# Mutations at the interface of a minibinder and an Lrp/AsnC family regulator

A glutamate projects from a helix of the target, an Lrp/AsnC family leucine-responsive transcriptional regulator from Alphaproteobacteria, and lends a negative charge to a site that also includes hydrophobic side chains and the edge of a β-strand. A 91-residue minibinder was modelled against this site. All structures and outcomes were computed rather than measured, so each statement about binding is a prediction from a modelled interface.

Target sequence: MDDKDLQLLKALQTNARLTSIELADKIHLSPSPVQRRQKQLEKDGVIQSYVTLLDQEKLGLKVSVFVSVQLVSQDDENISSFERDIATIPQVMECYLMTGDYDYLLRVVTRDLNEFEELLRSRLIKMKQVKSIRSSSALRRVVYKTALPIG

Starting binder sequence: EPRIDFEFDSIVMELLENSEDERVFSVRLTKDGRELEVRVIYDKRSKVLRIYSPDDGFTIEFTVPEVDEDDIEELILHYAAIFFEAFVDRQ

Backbone model:
Amino acid sequence: MDDKDLQLLKALQTNARLTSIELADKIHLSPSPVQRRQKQLEKDGVIQSYVTLLDQEKLGLKVSVFVSVQLVSQDDENISSFERDIATIPQVMECYLMTGDYDYLLRVVTRDLNEFEELLRSRLIKMKQVKSIRSSSALRRVVYKTALPIG
Amino acid sequence: EPRIDFEFDSIVMELLENSEDERVFSVRLTKDGRELEVRVIYDKRSKVLRIYSPDDGFTIEFTVPEVDEDDIEELILHYAAIFFEAFVDRQ
């Protein structure tokens, strides 16, 4: 990973629709070396994927809730079953195994609070391996970035 | 969309503590011969509503918007009913 690779990644993180010609202009290379570097970064998995970011609120997904979950116990069965169940819930955007008093932190996205309460009732509370659930609604998304802070 | 409709044989709410920082309730719910008592703690400063079964220890917490004093009991009943329905499914 050299300085030109980092410049290429920075440019792609702000606009992935840039062509090899446009990227070459930005990082002061010719288009052929840019294509080669980009393909190698994809092959190495440094570039994981290309996606489109959508406006959550304009799509009517107006509620974000952060949910902390404590399991009854941290044995392998409870961990495996919880993670398997969580993976099947489309509204759960992220799930992290955490240090501290709670075992997991989830980011949940729904259209409204009624949908969140239904998800809570029909899926989360029914999980026998769950001892406690703490939910906190996000009032405002103050900062949201997808560009990693590289070099 | 229709609200969740819970049919209970009885609901009895008792205020156990009313302090500067907290209100603590006991809510007893009966449906189809099953009875559940839950403890509800409303923290006035943090706006956190915590509901748990004293016998089981299962706990749900919510951060809720500030509500008028007259609306607190309705809020508590709503979440206690959700808790009861889910608790039956855990058995």

In the starting design, the binder's fifth strand paired with target residues Lys131 to Ser135, while its helix ran from that glutamate, Glu117, toward Lys126. Each variant was built on the best design so far, called the reference, and compared with it. Below, residues numbered above 100 belong to the target and all others to the binder.

## 1. E61Q and Y79Q

On the binder's strand, Glu61 formed backbone hydrogen bonds with the target's Ile133 and Ser135 and a salt bridge with Arg134. On its helix, Tyr79 hydrogen-bonded to Glu117. Changing both to glutamine was predicted to weaken binding greatly, and the starting design remained the reference. The variant could not be placed reliably on the target. Glutamine lacks both the charge of glutamate and the ring of tyrosine, and either loss may have mattered.

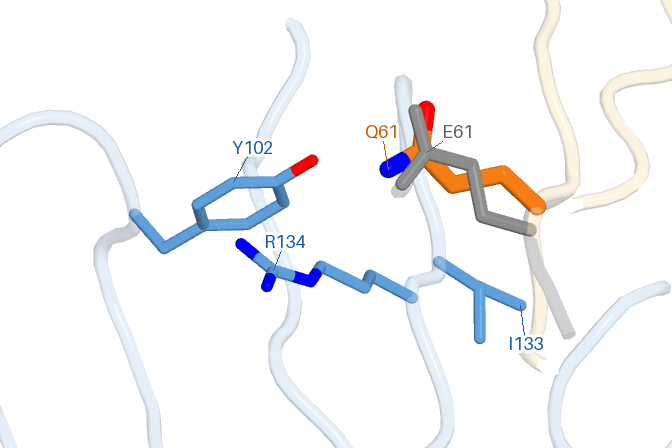
The E61Q site near Tyr102, Ile133 and Arg134, with the old side chain in gray, the new one in orange and target residues in blue. Throughout, dashed lines are the polar contacts of just the one model drawn; some don't hold up in repeat predictions, and the text doesn't count them.

## 2. E61K and E85L

Lysine replaced Glu61, the partner of Arg134, and leucine replaced Glu85, which lay against Arg121 from the binder's helix. Predicted binding fell sharply, and neither mutation was kept. No dependable complex emerged. Both mutations removed a negative charge beside a target arginine, and Lys61 may have added outright repulsion.

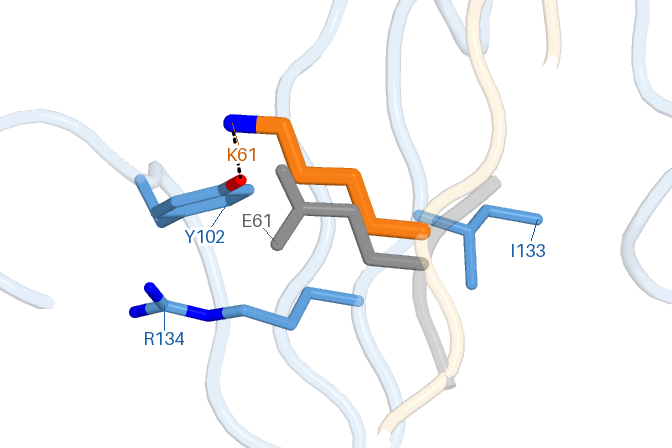
E61K with the target's Tyr102, Ile133 and Arg134.

## 3. T63D and H78R

Thr63, on the strand, made a backbone hydrogen bond with Ser135 and rested against Ser136. His78, on the helix, hydrogen-bonded to Glu117. The pair of mutations was predicted to strengthen binding, and this variant became the reference.

Asp63 preserved the contacts of threonine and added a salt bridge with Arg134 and a hydrogen bond to Ser136. Arg78 formed a salt bridge with Glu117 and a hydrogen bond to Asn114. Elsewhere, Glu61 gained a hydrogen bond to Tyr102, and Ile82 reached Arg121. Each new side chain faced an opposite charge, which plausibly explained the gain, although their shares could not be separated.

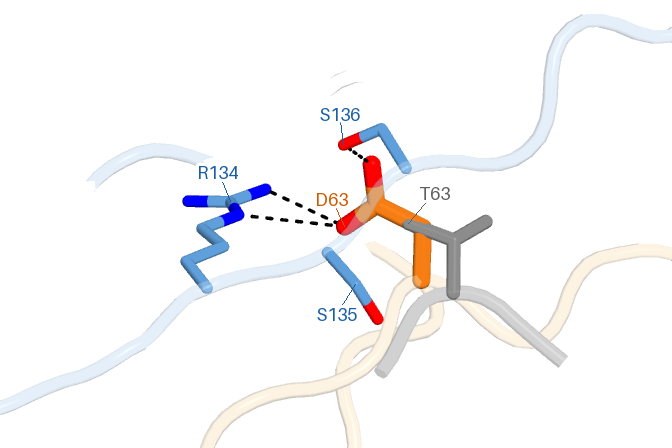
T63D beside the target's Arg134, Ser135 and Ser136.

## 4. T59S and F62H

Both mutations lay on the strand, where Thr59 paired with the backbone of Lys131 and Ile133 and touched Ser132, and Phe62 packed against Leu120. The variant was predicted to bind much more weakly and was set aside.

Ser59 retained the backbone pairing but lost Ser132. His62 left Leu120, instead contacting Phe116 and hydrogen-bonding to Ser135. The Glu61–Tyr102, Ile82–Glu117 and Arg90–Ile125 side-chain contacts also disappeared. A polar ring may have been a poor substitute for phenylalanine beside a leucine.

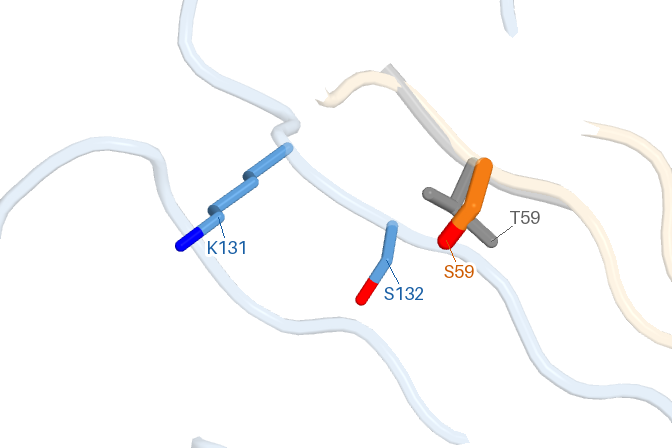
T59S next to the target's Lys131 and Ser132.

## 5. F62H and I82M

Histidine again replaced Phe62 opposite Leu120, now with methionine in place of Ile82, a helix residue lying against Glu117 and Arg121. A large loss of binding was predicted, leaving variant 3 as the reference. The model offered no trustworthy pose. F62H, shared with the previous variant, was a likely contributor, but the effect of the more flexible methionine remained unknown.

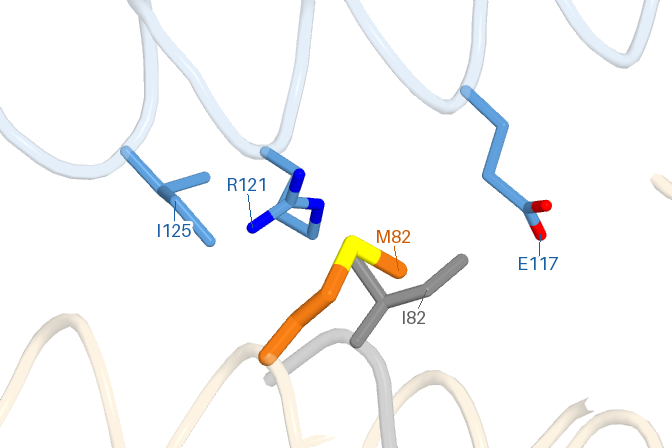
I82M among the target's Glu117, Arg121 and Ile125.

## 6. R78K and Y79H

These neighbours on the helix both engaged Glu117: Arg78 through a salt bridge, alongside its hydrogen bond to Asn114, and Tyr79 through packing and a hydrogen bond. Together, the mutations were predicted to weaken binding severely and were not retained. The binder's position was left uncertain. Lysine keeps the charge and histidine can donate a hydrogen bond, so side-chain reach and shape may have mattered here as well.

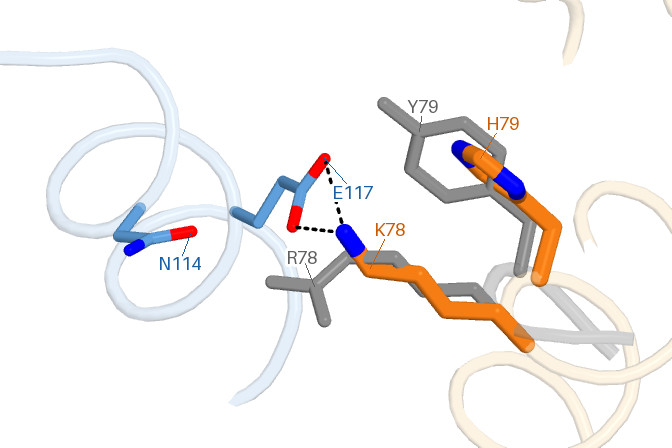
R78K and Y79H facing the target's Asn114 and Glu117.

## 7. E61F and R90N

Besides pairing with the target strand, Glu61 lay against Arg134 and hydrogen-bonded to Tyr102. Arg90, at the end of the binder's helix, hydrogen-bonded to the backbone of Ile125, Met127 and Val130 and also contacted Lys126 and Lys128. Modelled binding was far weaker with phenylalanine and asparagine in their places, and the reference stood. No convincing pose was found. Phenylalanine has no polar group to offer Tyr102, and asparagine was probably too short to span the target's loop.

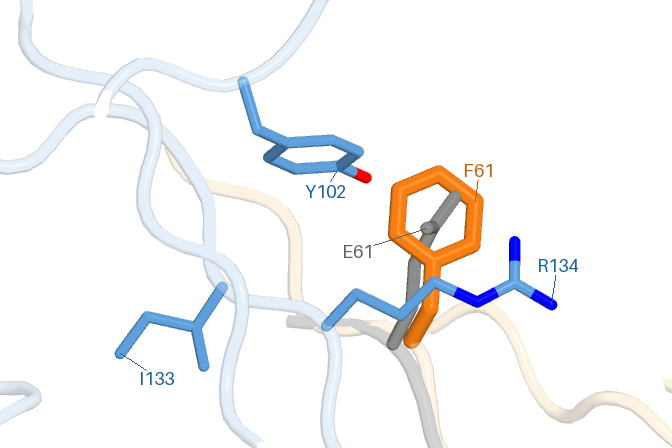
E61F near the target's Tyr102, Ile133 and Arg134.

## 8. F62S and R90Y

This variant exchanged Phe62, the partner of Leu120, for serine, and Arg90, which held the backbone from Ile125 to Val130, for tyrosine. It was dropped after a steep fall in predicted binding. Its placement was too uncertain to assign contacts. Serine would leave Leu120 largely uncovered, and a tyrosine hydroxyl is unlikely to match the spread of hydrogen-bond donors on arginine.

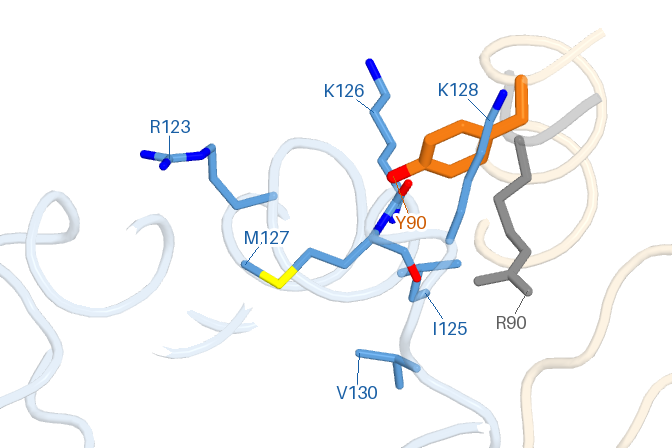
R90Y, with the variant laid onto the earlier design's pose, near the target's Arg123, Ile125, Lys126, Met127, Lys128 and Val130.

## 9. F58Q and I60V

Phe58 and Ile60 projected from the same face of the strand onto Ile125, with Phe58 also covering Val130 and Lys131. The prediction was for much weaker binding, so the reference did not change.

Val60 touched Ile125 and Ile133. Gln58 still touched Ile125 and now hydrogen-bonded to the backbone of Ile125 and Val130, while Arg90 lost its contacts with those same residues. Glutamine thus appeared to displace an existing partner while giving up aromatic packing, though the smaller valine may also have contributed.

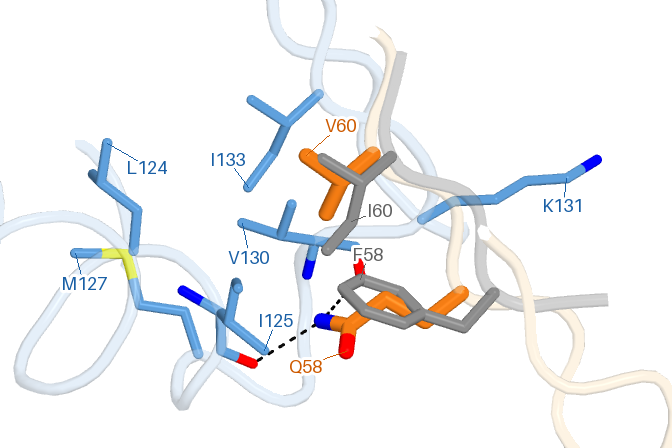
F58Q and I60V against the target's Leu124, Ile125, Met127, Val130, Lys131 and Ile133.

## 10. I4Y and F62H

Ile4, in a loop near the binder's N terminus, touched Glu117, and Phe62 covered Leu120. Introducing tyrosine and histidine was predicted to weaken binding substantially, and neither was carried forward. The complex could not be modelled with confidence. F62H had now accompanied large losses with different partner mutations, which cast suspicion on it and revealed little about Tyr4.

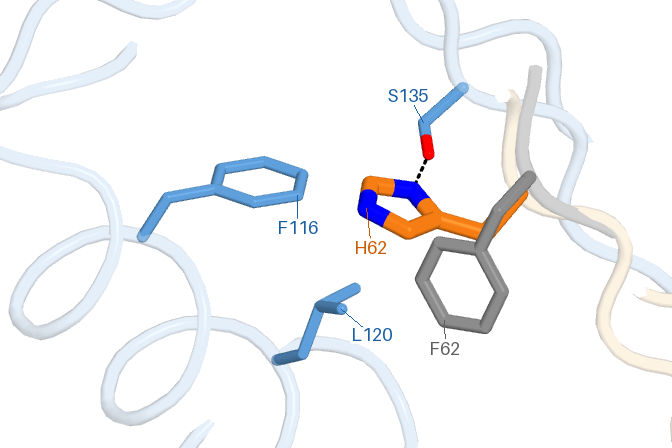
F62H near the target's Phe116, Leu120 and Ser135.

## 11. F62Y and D63R

A hydroxyl was added to Phe62 beside Leu120, and the charge was reversed at Asp63, which bonded to Arg134 and Ser136 and paired with Ser135. Binding was predicted to be far weaker, and variant 3 stayed in place. No reliable pose was obtained. Arg63 would face the like charge of Arg134, and the hydroxyl may have been unwelcome in hydrophobic surroundings.

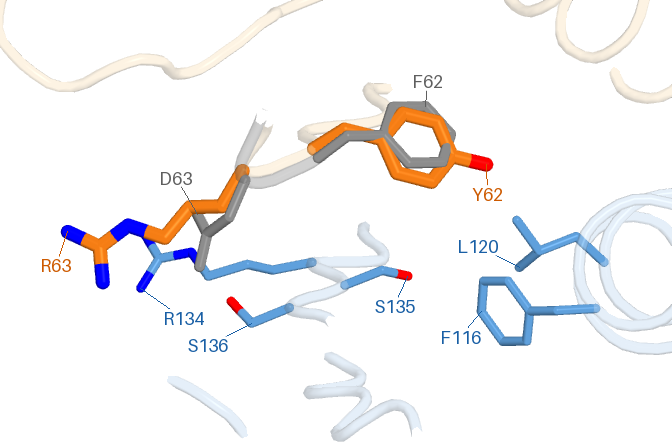
D63R and F62Y with the target's Phe116, Leu120, Arg134, Ser135 and Ser136.

## 12. I60M and E85R

Ile60 packed against Ile125 from the strand, whereas Glu85 only grazed Arg121 from the helix. These mutations were predicted to weaken binding, though less than the preceding pair, and were not adopted.

Met60 maintained the contact with Ile125, but Arg85 put a positive charge close to Arg121. New contacts appeared between Glu66 and Leu139 and between Arg78 and Glu117, while Tyr79 lost its hydrogen bond to Glu117 and Arg90 its packing on Ile125. Repulsion and these lost contacts could both have contributed.

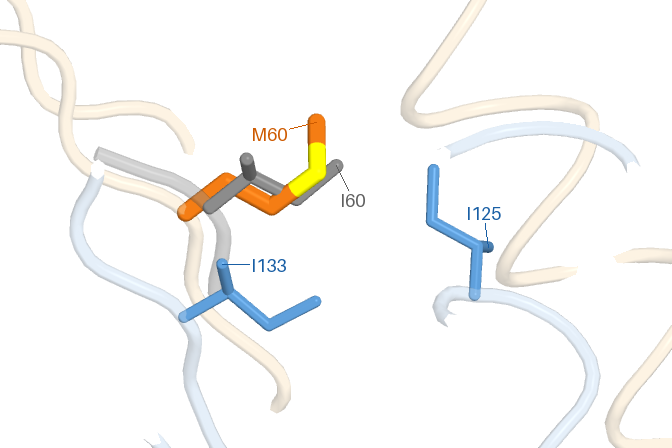
I60M beside the target's Ile125 and Ile133.

## 13. F62L and R78S

Leucine replaced Phe62 against Leu120, and serine replaced Arg78, the partner of Asn114 and Glu117. Predicted binding declined, and the reference was retained.

Leu62 only brushed Leu120 and Ser135, and Ser78 made no lasting contact. The Asp63–Arg134 salt bridge was lost, as were the Glu61–Tyr102 and Ile82–Glu117 contacts. The decline was nevertheless milder than in the variants with histidine, serine or tyrosine at position 62, consistent with a preference for a wholly nonpolar side chain there.

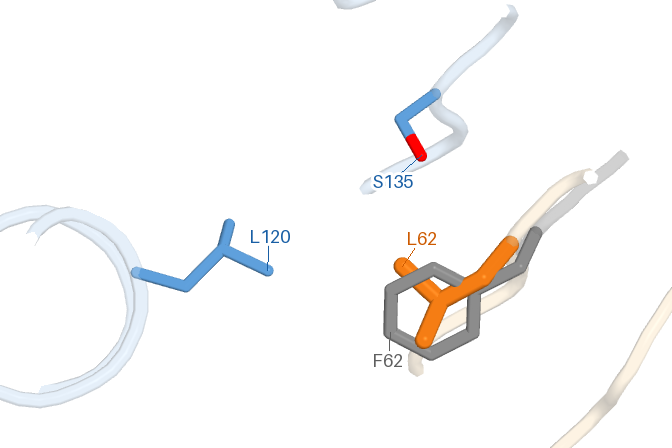
F62L near the target's Leu120 and Ser135.

## 14. R78K and Y79R

Arg78, bonded to Asn114 and Glu117, became lysine, and Tyr79, which lay against Glu117 and hydrogen-bonded to it, became arginine. The combination was predicted to weaken binding greatly and was discarded.

Arg79 formed a salt bridge with Glu117, but Lys78 found no stable partner and Glu61 lost Tyr102. Because variant 13 had also given up the contacts at position 78 at a smaller cost, the missing tyrosine ring was a plausible part of this loss.

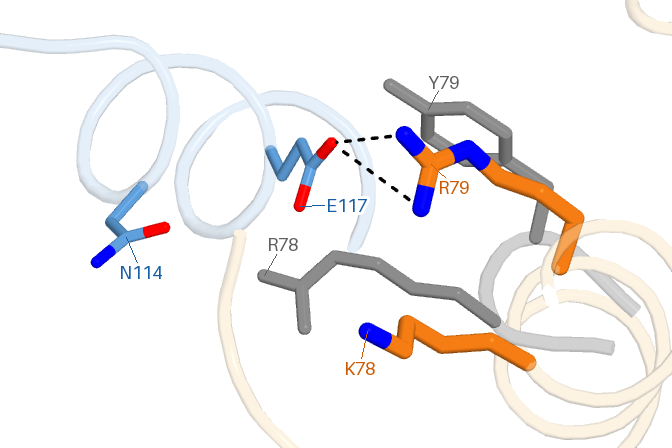
R78K and Y79R opposite the target's Asn114 and Glu117.

## 15. E85H and F87Y

Both helix residues made only glancing contacts, Glu85 with Arg121 and Phe87 with Ile125. Replacing them produced a large drop in predicted binding, and variant 3 remained the reference.

His85 packed against Arg121, Tyr87 still scarcely reached Ile125, and Arg90 lost its packing on Ile125. These small differences did not explain the size of the drop.

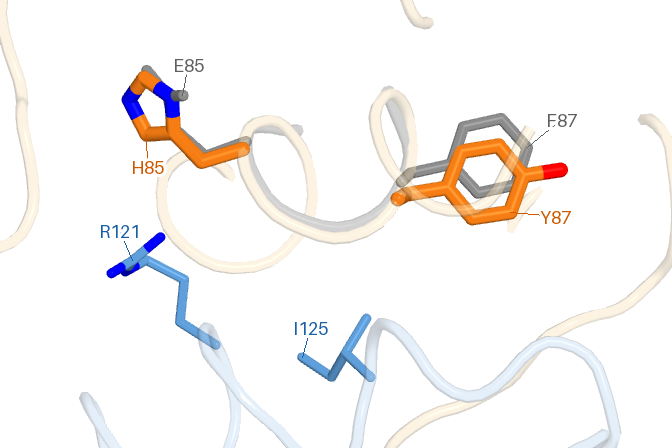
E85H and F87Y near the target's Arg121 and Ile125.

## 16. I82R and D89W

On the helix, Ile82 lay against Glu117 and Arg121, while Asp89 packed and formed a salt bridge with Lys126. The mutations were predicted to strengthen binding greatly, and both entered the new reference.

Arg82 formed salt bridges with Glu117 and Glu118 and hydrogen-bonded to Asn114, including its backbone. Trp89 gave up the salt bridge but lay against Lys126 and Lys128. On the strand, Phe58 gained Ile133, and Ile60 gained Leu120 and Ile133, while the Glu61–Tyr102 and Arg90–Lys126 contacts were lost. Arginine probably suited the acidic patch, and the broad indole ring the long lysine side chains, but neither mutation was tested alone.

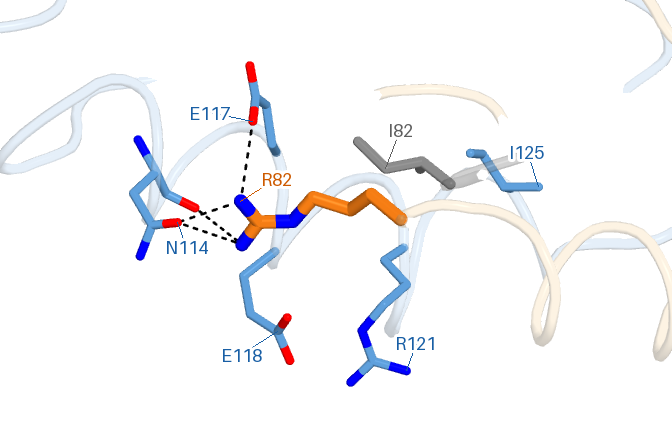
I82R among the target's Asn114, Glu117, Glu118, Arg121 and Ile125.

## 17. R78Y and R90D

In the new reference, Arg78 made only marginal contact with Glu117, whereas Arg90 packed against Ile125 and bonded to the backbone of Ile125, Met127 and Val130. Much weaker binding was predicted for the variant, which was not kept. It lacked a credible pose. R90D was the likelier cause, since a short, negative side chain cannot donate hydrogen bonds to backbone carbonyls.

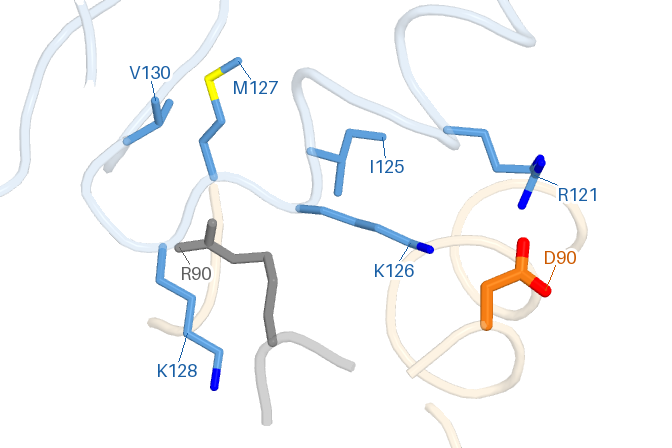
R90D, with the variant laid onto the earlier design's pose, near the target's Arg121, Ile125, Lys126, Met127, Lys128 and Val130.

## 18. E66P and R82H

Glu66, in a binder loop, had no persistent target contact, while Arg82 engaged Asn114, Glu117 and Glu118. The pair was predicted to weaken binding sharply, so variant 16 stood.

Pro66 also stayed clear of the target. His82 hydrogen-bonded to Glu117 and packed against it and Arg121, but lost Asn114 and the salt bridges. Arg78 and Arg90 gained packing on Glu117 and Lys128, respectively, while the strand contacts gained in variant 16 disappeared. Histidine probably lacked the necessary reach and charge, although proline may have strained the loop.

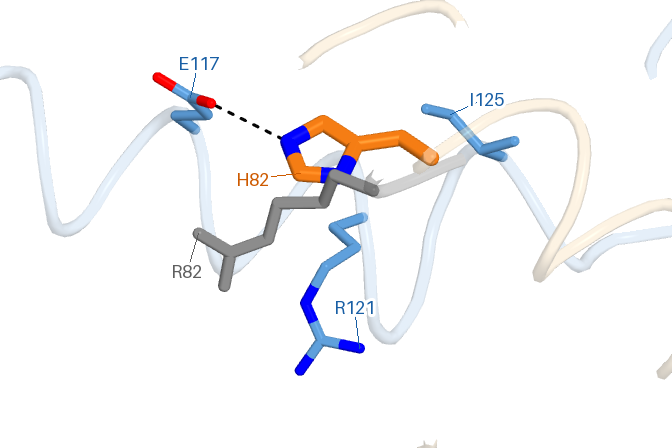
R82H, with the old binder laid onto the new pose, near the target's Glu117, Arg121 and Ile125.

## The best design and what the target favors

Variant 16 was the best design overall, carrying T63D, H78R, I82R and D89W. Its interface was modelled with confidence, and it was predicted to bind far more strongly than the starting design.

Final binder sequence: EPRIDFEFDSIVMELLENSEDERVFSVRLTKDGRELEVRVIYDKRSKVLRIYSPDDGFTIEFDVPEVDEDDIEELILRYAARFFEAFVWRQ

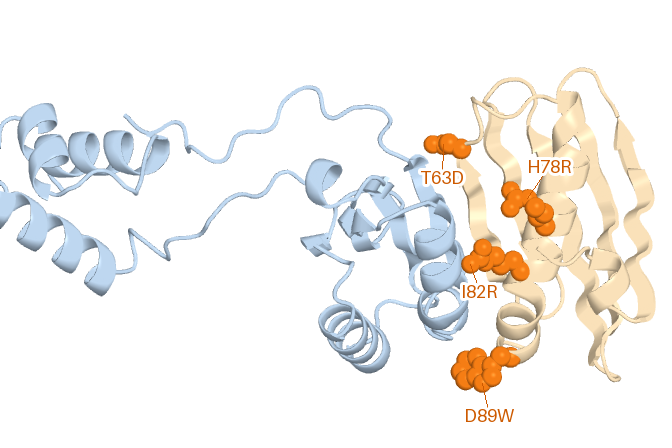
The whole final complex, with the target in pale blue, the binder in pale orange and side chains that differ from the start as orange spheres.

The predictions favored a binder strand whose backbone at positions 59, 61 and 63 paired with the target's Lys131, Ile133 and Ser135, with acidic side chains at 61 and 63 facing Arg134. Nonpolar Phe58, Ile60 and Phe62, joined by Phe83, Ala86 and Phe87 on the helix, covered the target's hydrophobic patch around Leu120 and Ile125.

Along the helix, the favored arrangement placed Tyr79 against Glu117, Arg82 toward Asn114, Glu117 and Glu118, Trp89 over Lys126 and Lys128, and Arg90 against the backbone of Ile125, Met127 and Val130. Arg78 contributed little contact once Arg82 was present.

Because mutations always came in pairs, preferences at single positions remained inferences. Within that limit, the predictions argued against polar side chains at 58 and 62, positive charges facing the target's Arg121 or Arg134, and the replacement of Glu61, Tyr79, Arg82 or Arg90, even by residues able to form a hydrogen bond or salt bridge of their own.